Reading a minibinder interface on a WYL domain protein

The target is a WYL domain-containing protein from Anaerolineaceae, possibly just one domain of it.

Target sequence: MLRSPFWEEIQRAVYEDRMIKAKYENFDGEIGERILAPYSLVCKSSVWYLLAEHDGELRTYRVNRFHSVRLLEGTFTRRPDFDLPTYWRAQARNFDNLPSGYRCTLRIHPERILFIKTLMPGRWELVADEEDKGWKTISLSMDSELQAKMLIFGLVGDVEVVEPGELKEAVAAQAREVLKQLT

Its site includes a helix bearing W7, E8, Q11, R12, V14 and Y15, a strand running from Y39 to K44 with W48 nearby, and a helical patch containing L84, P85, W88 and R89.

The starting design is a 63-residue minibinder: PRRRPIPFIVEVLGLEYLVPFGDPEAAERRADEIEDPEAAEEIREFAADFREFERRDEERRRR

The predicted pose of the binder on its target:
Amino acid sequence: MLRSPFWEEIQRAVYEDRMIKAKYENFDGEIGERILAPYSLVCKSSVWYLLAEHDGELRTYRVNRFHSVRLLEGTFTRRPDFDLPTYWRAQARNFDNLPSGYRCTLRIHPERILFIKTLMPGRWELVADEEDKGWKTISLSMDSELQAKMLIFGLVGDVEVVEPGELKEAVAAQAREVLKQLT
Amino acid sequence: PRRRPIPFIVEVLGLEYLVPFGDPEAAERRADEIEDPEAAEEIREFAADFREFERRDEERRRR
């Protein structure tokens, strides 16, 4: 897990209620400059998010998509009704409606579906029922390639990567490294 | 500068842990209560990040 090069600026802004001027890359790769009022941080599956107000609206930003962060002298007044658990749970529902950070398609043993339902509620969908043996093809909306690899290794023997091809390659490369370290 | 606790969330495998930001001793105590070692480690790493932030902030003010 690598910290953003702007981690100190972000922490300070949240701690001191200070505004930031930041360049942010949206999911489509477009970089825009924004003035934000940072409220709090969330770590979800090893991915850090900044909850910040932009133009009067609270939004969720992935910390690793900031290309620059500069701490401004101005401060902001937090909304008195902000409650982090309530806000984050509402945002968690919206993750199903946001462009995913990383999509993958897996073929998975049917006995593992309950595990997926439990760990990834609202972030998976059935794409196909495989005939014979009942394997399922599912699409997953993951937070990162790392999260996908962790899930795949946790299910070794009961999962097959269908796409993307680079995920197959990454899993294979990591498996070879594990074997090398064990041997 | 303000040193108030501001809550943040660590979520691992669908479990949410509410952790005080700005109070690394409290965060470390919280981590000691958590059975999931990966969640506990994330919280301890965050506390260490904040201690480093405090250290650098103190040095900056002395310059």
């Amino acid at each position: 897990m690598l910290r953003s090069p702007f981690w100190e600026e972000i922490q300070r802004a949240v701690y001191e209620d200070r505004m930031i001027k930041a360049k942010y890359e949206n999911f489509d790769g477009e970089i825009g400059e924004r003035i934000l009022a940072p409220y709090s941080l969330v770590c979800k599956s090893s991915v850090w998010y900044l909850l910040a107000e932009h133009d009067g609206e609270l939004r969720t930003y992935r910390v690793n998509r900031f290309h620059s962060v500069r701490l401004l002298e101005g401060t902001f007044t937090r909304r008195p009704d902000f409650d982090l658990p309530t806000y984050w749970r509402a945002q968690a529902r919206n993750f199903d409606n946001l462009p995913s950070g990383y999509r993958c398609t897996l073929r998975i043993h049917p006995e593992r579906i309950l595990f997926i339902k439990t760990l990834m509620p609202g972030r998976w969908e059935l794409v196909a029922d495989e005939e014979d043996k009942g394997w399922k093809t599912i699409s997953l909306s993951m937070d990162s390639e790392l999260q996908a690899k962790m899930l795949i290794f946790g299910l070794v023997g009961d999962v097959e990567v269908v796409e993307p091809g680079e995920l197959k390659e990454a899993v294979a490369a990591q498996a070879r490294e594990v074997l090398k370290q064990l041997t | 500068p303000r040193r108030r606790p501001i809550p943040f969330i660590v979520e691992v495998l669908g479990l949410e842990y509410l952790v005080p930001f700005g109070d690394p001793e409290a965060a470390e105590r919280r981590a000691d209560e958590i059975e999931d070692p990966e969640a506990a480690e994330e919280i301890r790493e965050f506390a260490a990040d904040f201690r480093e932030f405090e250290r650098r902030d103190e040095e900056r003010r002395r310059r």

The binder's first strand pairs with the target strand, while its second helix lies against the target helix bearing W7. All structures and binding changes here come from computer predictions, not measurements. Each step mutates the binder and compares the result with the baseline, the best design so far.

Problem: Binder E16, on the second strand, forms a salt bridge with target R89. If E16R were the only difference from the baseline, would predicted binding remain the same?

Solution: Yes, it would stay about the same. The arginine loses the bridge and only grazes target W88 and A92, suggesting that this charge pair contributes little. The baseline stands.

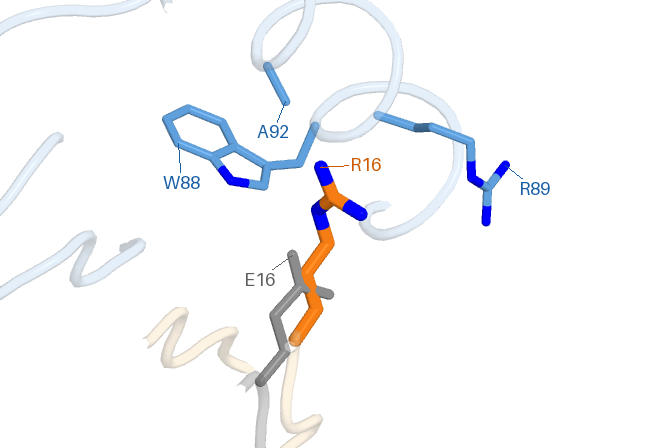
E16R near target W88, R89 and A92, with the old side chain gray, the new one orange and target residues blue. These views use one predicted model apiece and draw its polar contacts as dashes; some don't hold up in repeat predictions, and the text doesn't count them.

Problem: Binder R3, in a loop, rests against target Y15 and makes a backbone hydrogen bond to it. Only variants that improve predicted binding fit the budget. Does R3K qualify?

Solution: It doesn't; predicted binding is flat. Lysine keeps the positive charge and forms a salt bridge with target D17, perhaps offsetting the lost Y15 contacts. The mutation is not kept.

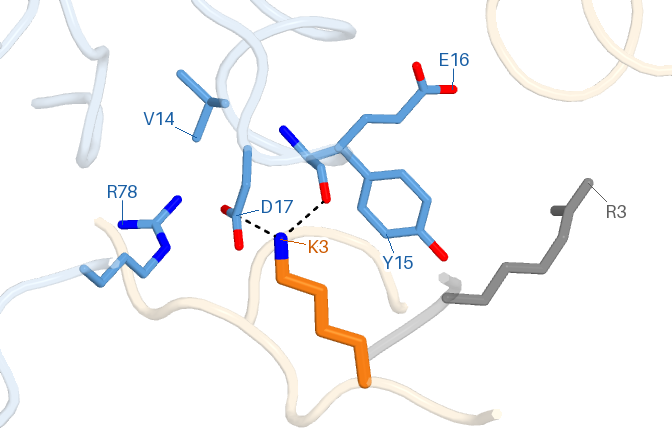
R3K near target Y15, E16 and D17, with the old binder overlaid on the new pose.

Problem: Binder G22, in a loop, makes only glancing contact with target Y15. Does G22L weaken the predicted interaction?

Solution: Yes, it is predicted to weaken, and the mutation is dropped. The variant has no reliable modelled pose, so its contacts cannot explain why. Leucine may crowd Y15 or strain a loop that needs glycine's flexibility.

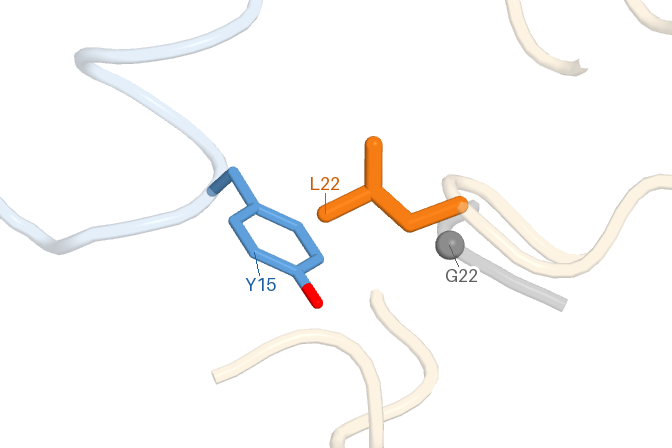
G22L beside target Y15.

Problem: Binder F53, on the second helix, lies against target E8 and R12. With F53E as the only change, would predicted binding remain the same?

Solution: No, it would decrease, so F53 stays. Again the model cannot place the binder with confidence. Plausibly, the ring covers the nonpolar stems of these charged side chains, whereas glutamate covers less and could repel target E8.

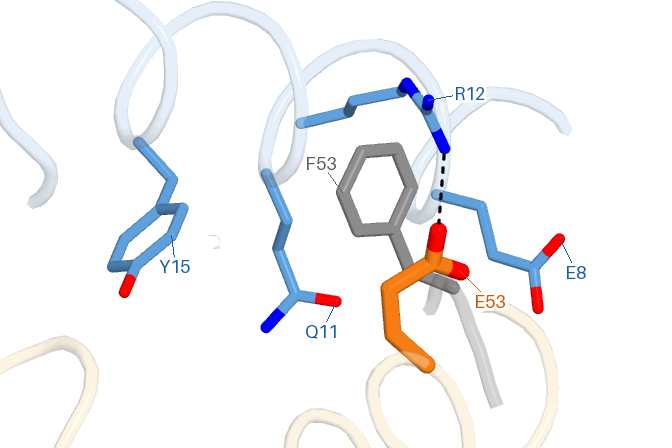
F53E among target E8, Q11, R12 and Y15.

Problem: Binder R60, on the second helix, sits near the like-charged target R12. Does R60T qualify as an improvement in predicted binding?

Solution: It doesn't; the prediction hardly moves. Threonine makes no lasting target contact, and elsewhere binder I6 picks up target R78. The repulsion is probably mild, as water can screen exposed charges. The baseline is unchanged.

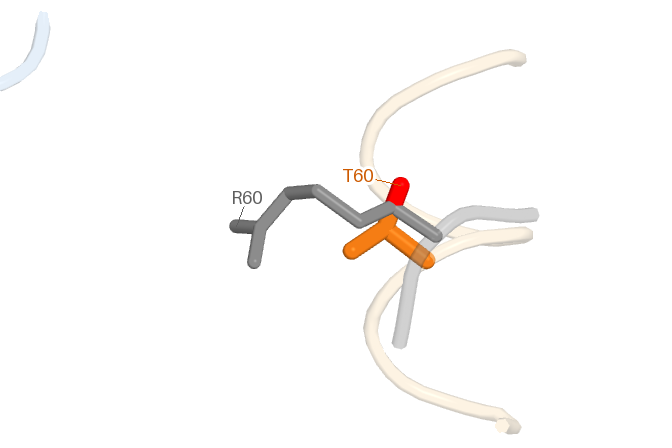
R60T, with the old binder overlaid on the new pose and no target residue close enough to draw.

Problem: Binder L13, in the loop between the strands, leans on target L119. Does L13G weaken the modelled interaction?

Solution: No, the modelled interaction tightens, and L13G enters the baseline. Glycine has no persistent target contact, and binder F46 loses touch with target W7, so contacts do not explain the gain. Glycine may let the turn between the strands adopt a more comfortable shape.

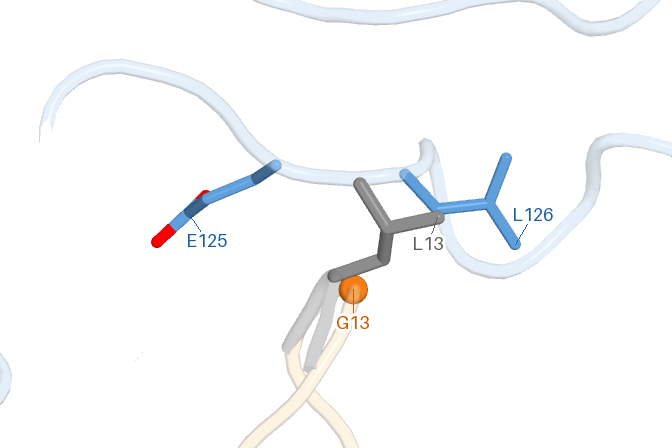
L13G near target E125 and L126, with the old binder overlaid on the new pose.

Problem: Binder P7, on the first strand, makes a backbone hydrogen bond to target S40. If P7E were added to the baseline, would predicted binding remain the same?

Solution: No, it would increase greatly, and P7E is carried forward with L13G. The bond to S40 persists. Binder F8 trades target V14 and S40 for W48, binder F21 gains target V14 and L41, and binder R3 stops packing on target Y15. Proline restricts the backbone and lacks an amide hydrogen, so removing it may let the strand settle better. Nothing here shows that the negative charge itself helps.

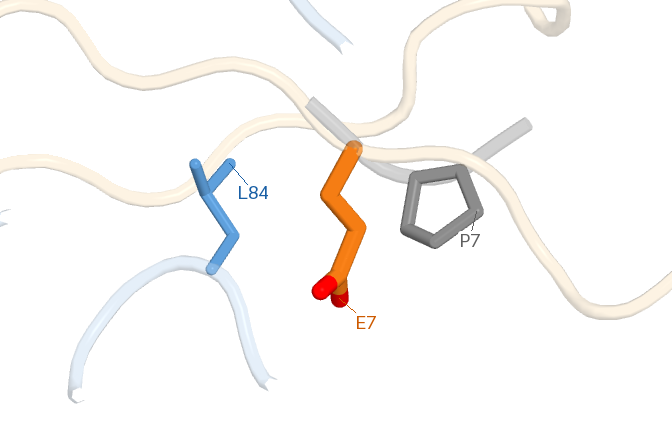
P7E with target L84.

Problem: Binder I9 pairs its backbone with target L41 and C43, and its side chain nestles against target V42, L84 and W88. Does I9L qualify for a budget reserved for predicted gains?

Solution: It doesn't; predicted binding is level, and I9 stays. Leucine preserves all these contacts, while binder L18 gains target L84 and binder R3 loses a hydrogen bond to the target Y15 backbone. This greasy patch seems to accept either branched side chain.

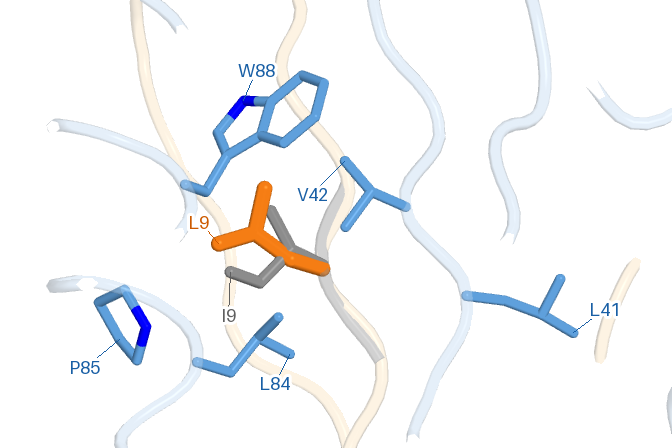
I9L against target V42, L84 and W88, with the old binder overlaid on the new pose.

Problem: Binder D49, on the second helix, forms a salt bridge with target R3 and both touches and hydrogen bonds to target W7. Does D49I weaken the predicted interaction?

Solution: Yes, the prediction is weaker, and D49 is retained. Isoleucine packs against target R3, W7 and Q11, and binder F46 and F50 also reach Q11. The added packing apparently cannot replace the salt bridge and hydrogen bond that a carboxylate provides.

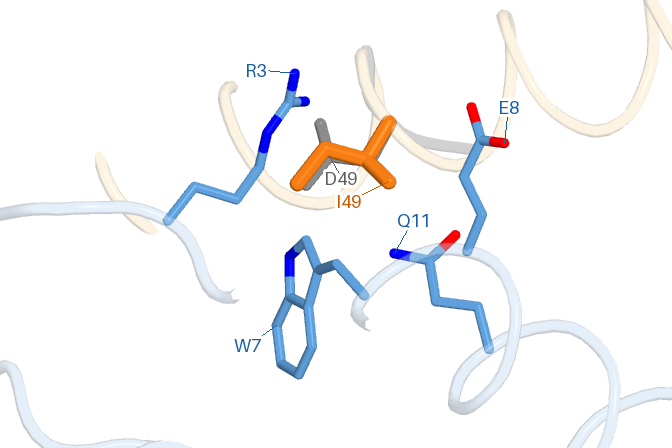
D49I near target R3, W7 and Q11, with the old binder overlaid on the new pose.

Problem: Binder I6, on the first strand, sits against target V14 and Y15. If I6Y were the only difference from the baseline, would computed binding remain the same?

Solution: No, it would fall sharply, so the mutation is discarded. Tyrosine instead contacts target D17 and R78, hydrogen bonding to both. The larger ring probably fits poorly where isoleucine sits, and its polar bonds seem a poor exchange for hydrophobic packing.

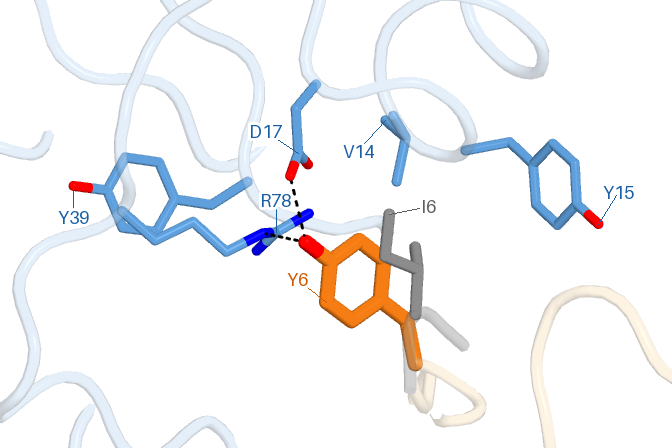
I6Y among target V14, Y15, D17 and R78.

Problem: Binder E11 pairs its backbone with target C43 and S45. Its side chain lies along target K44, forms a salt bridge with it and hydrogen bonds to target W88. Does E11G qualify as a predicted improvement?

Solution: It doesn't; predicted binding drops steeply, and E11 stays. The backbone bonds survive, but the side-chain contacts vanish. Binder E16 leaves target R89 to take over K44 and W88, and binder I6 loses target Y15. That substitute appears inadequate, and glycine may also loosen the strand.

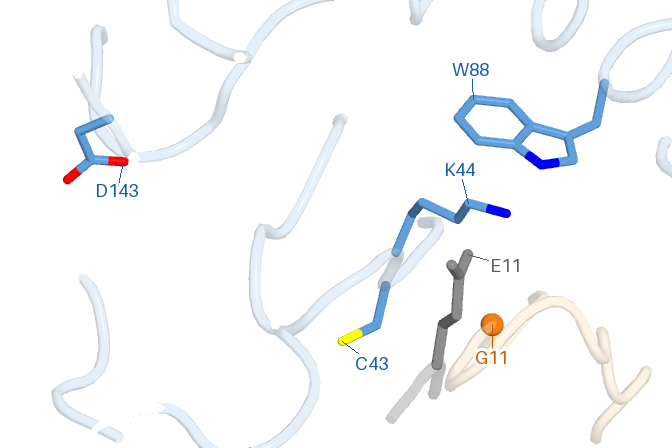
E11G near target C43, K44 and W88.

Problem: Binder F8, on the first strand, rests on target W48. Does F8L weaken the modelled interaction?

Solution: Yes, modelled binding declines, and F8 is kept. Leucine touches target L41 and W48, while binder F46 loses L41 and binder R4 approaches the like-charged target R78. New contacts from binder V12 to target K117 and binder E42 to target S46 do not compensate. The broad aromatic ring may fill this space better.

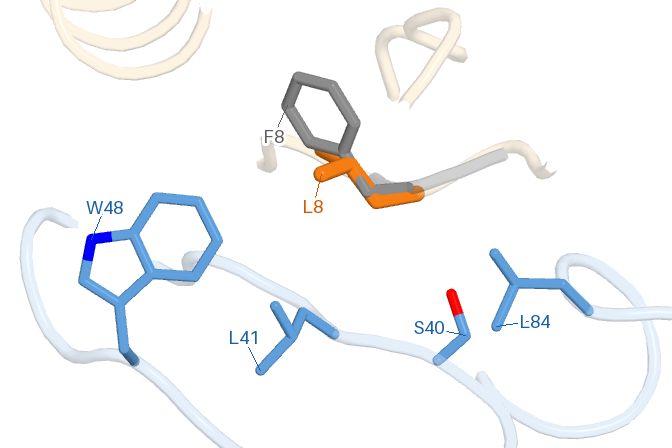
F8L beside target L41 and W48, with the old binder overlaid on the new pose.

Problem: Binder E45, on the second helix, forms a salt bridge with target R3. With E45Q as the only change, would predicted binding remain the same?

Solution: Yes, essentially, and the baseline holds. Neutral glutamine just brushes target R3, and the binder's own R3 loses its hydrogen bond to the target Y15 backbone. The bridge may be dispensable because binder D49 also pairs with target R3.

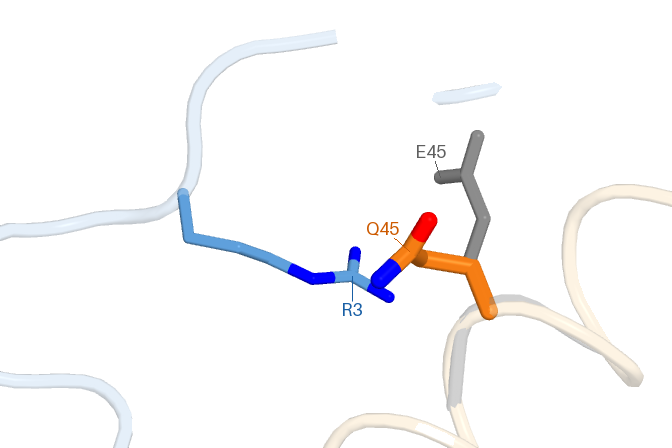
E45Q near target R3, with the old binder overlaid on the new pose.

Problem: Binder F50, on the second helix, presses against target Y15. If only predicted gains are worth paying for, does F50M qualify?

Solution: It doesn't; predicted binding goes down a long way, so F50 remains. Methionine loses Y15 and scarcely reaches target Q11. A flexible chain is likely a poor substitute for a flat ring against this tyrosine.

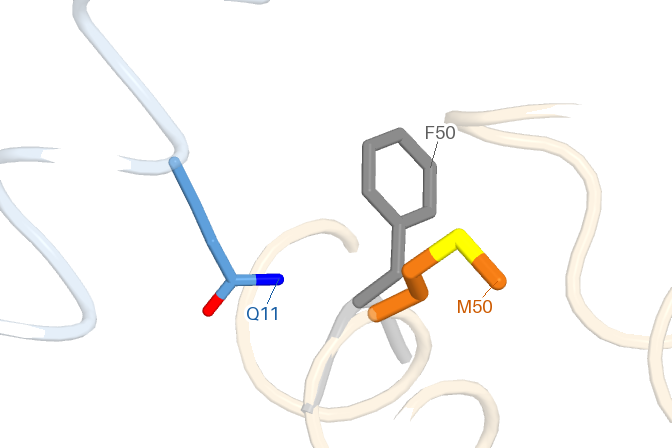
F50M near target Q11, with the old binder overlaid on the new pose.

Problem: Binder F46, on the second helix, is modelled here against target W7, L41 and W48. Does F46L weaken the predicted interaction?

Solution: No, the predicted interaction tightens, and F46L joins the baseline. Leucine keeps only W48. Binder R3 now packs against target Y15 and E16, while binder F8 loses target W48 and binder F21 loses target V14. The smaller side chain may let the binder seat more comfortably, though the contacts do not settle the cause.

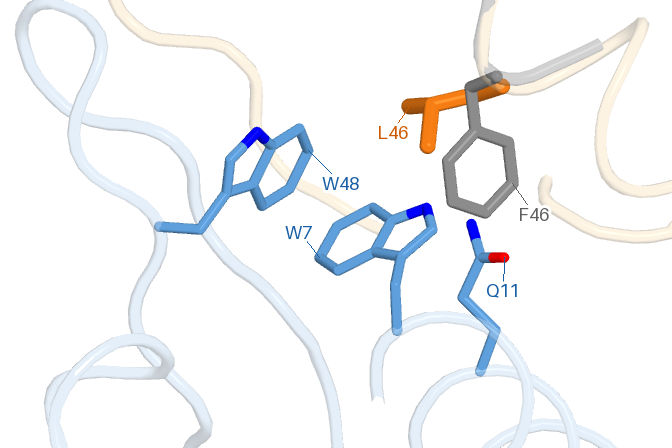
F46L near target W7, Q11 and W48, with the old binder overlaid on the new pose.

Problem: Binder I9 still pairs with target L41 and C43 and packs against target V42, L84 and W88. If I9G were the only difference from the baseline, would predicted binding remain the same?

Solution: No, it would decrease greatly, and I9 stays. Glycine keeps the backbone pairing but loses all the packing, and binder R3 loses its backbone bond to target Y15. Since leucine is tolerated here, the likely requirement is hydrophobic bulk, perhaps along with a firmer strand than glycine allows.

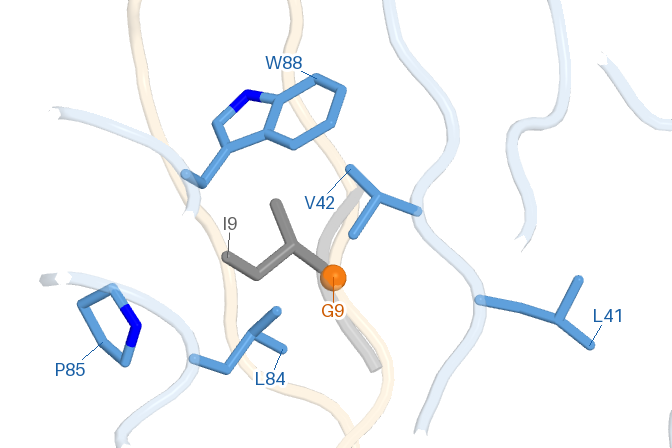
I9G facing target V42, L84 and W88.

The best design overall carries P7E+L13G+F46L. It is predicted to bind far better than the start, with a confidently modelled interface.

Final sequence: PRRRPIEFIVEVGGLEYLVPFGDPEAAERRADEIEDPEAAEEIRELAADFREFERRDEERRRR

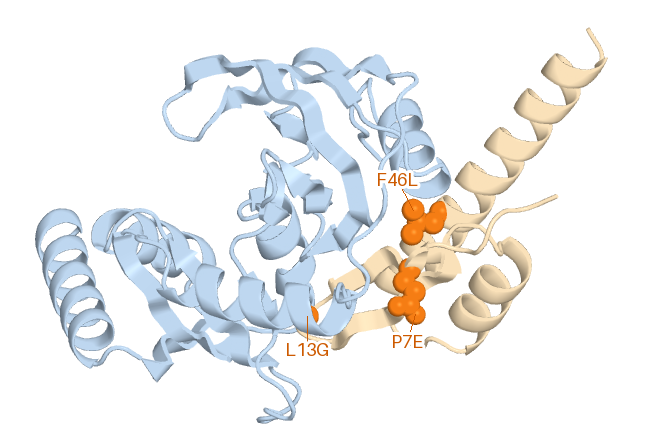
The whole final complex, with the target pale blue, the binder pale orange and side chains that differ from the start shown as orange spheres.

For this target, the predictions favor a binder strand paired with target L41, C43 and S45 and supported by well-fitted side chains. On that strand, they favor isoleucine at position 6 against target V14 and Y15, phenylalanine at 8, isoleucine or leucine at 9 against target V42, L84 and W88, and glutamate at 11 for target K44 and W88. Glutamate is preferred to proline at binder position 7, and glycine to leucine at loop positions 13 and, less certainly, 22.

On the binder helix, the predictions favor leucine at 46 beside target W48, aspartate at 49 for target R3 and W7, and aromatic rings at 50 against target Y15 and, more tentatively, at 53 against target E8 and R12. The charges at binder positions 16, 45 and 60 seem to matter little individually. The changes to avoid are stripping side chains from binder positions 9 and 11, putting a bulky ring at 6, giving up the rings at 8, 50 and 53, and trading the polar bonds at 49 for hydrophobic contact.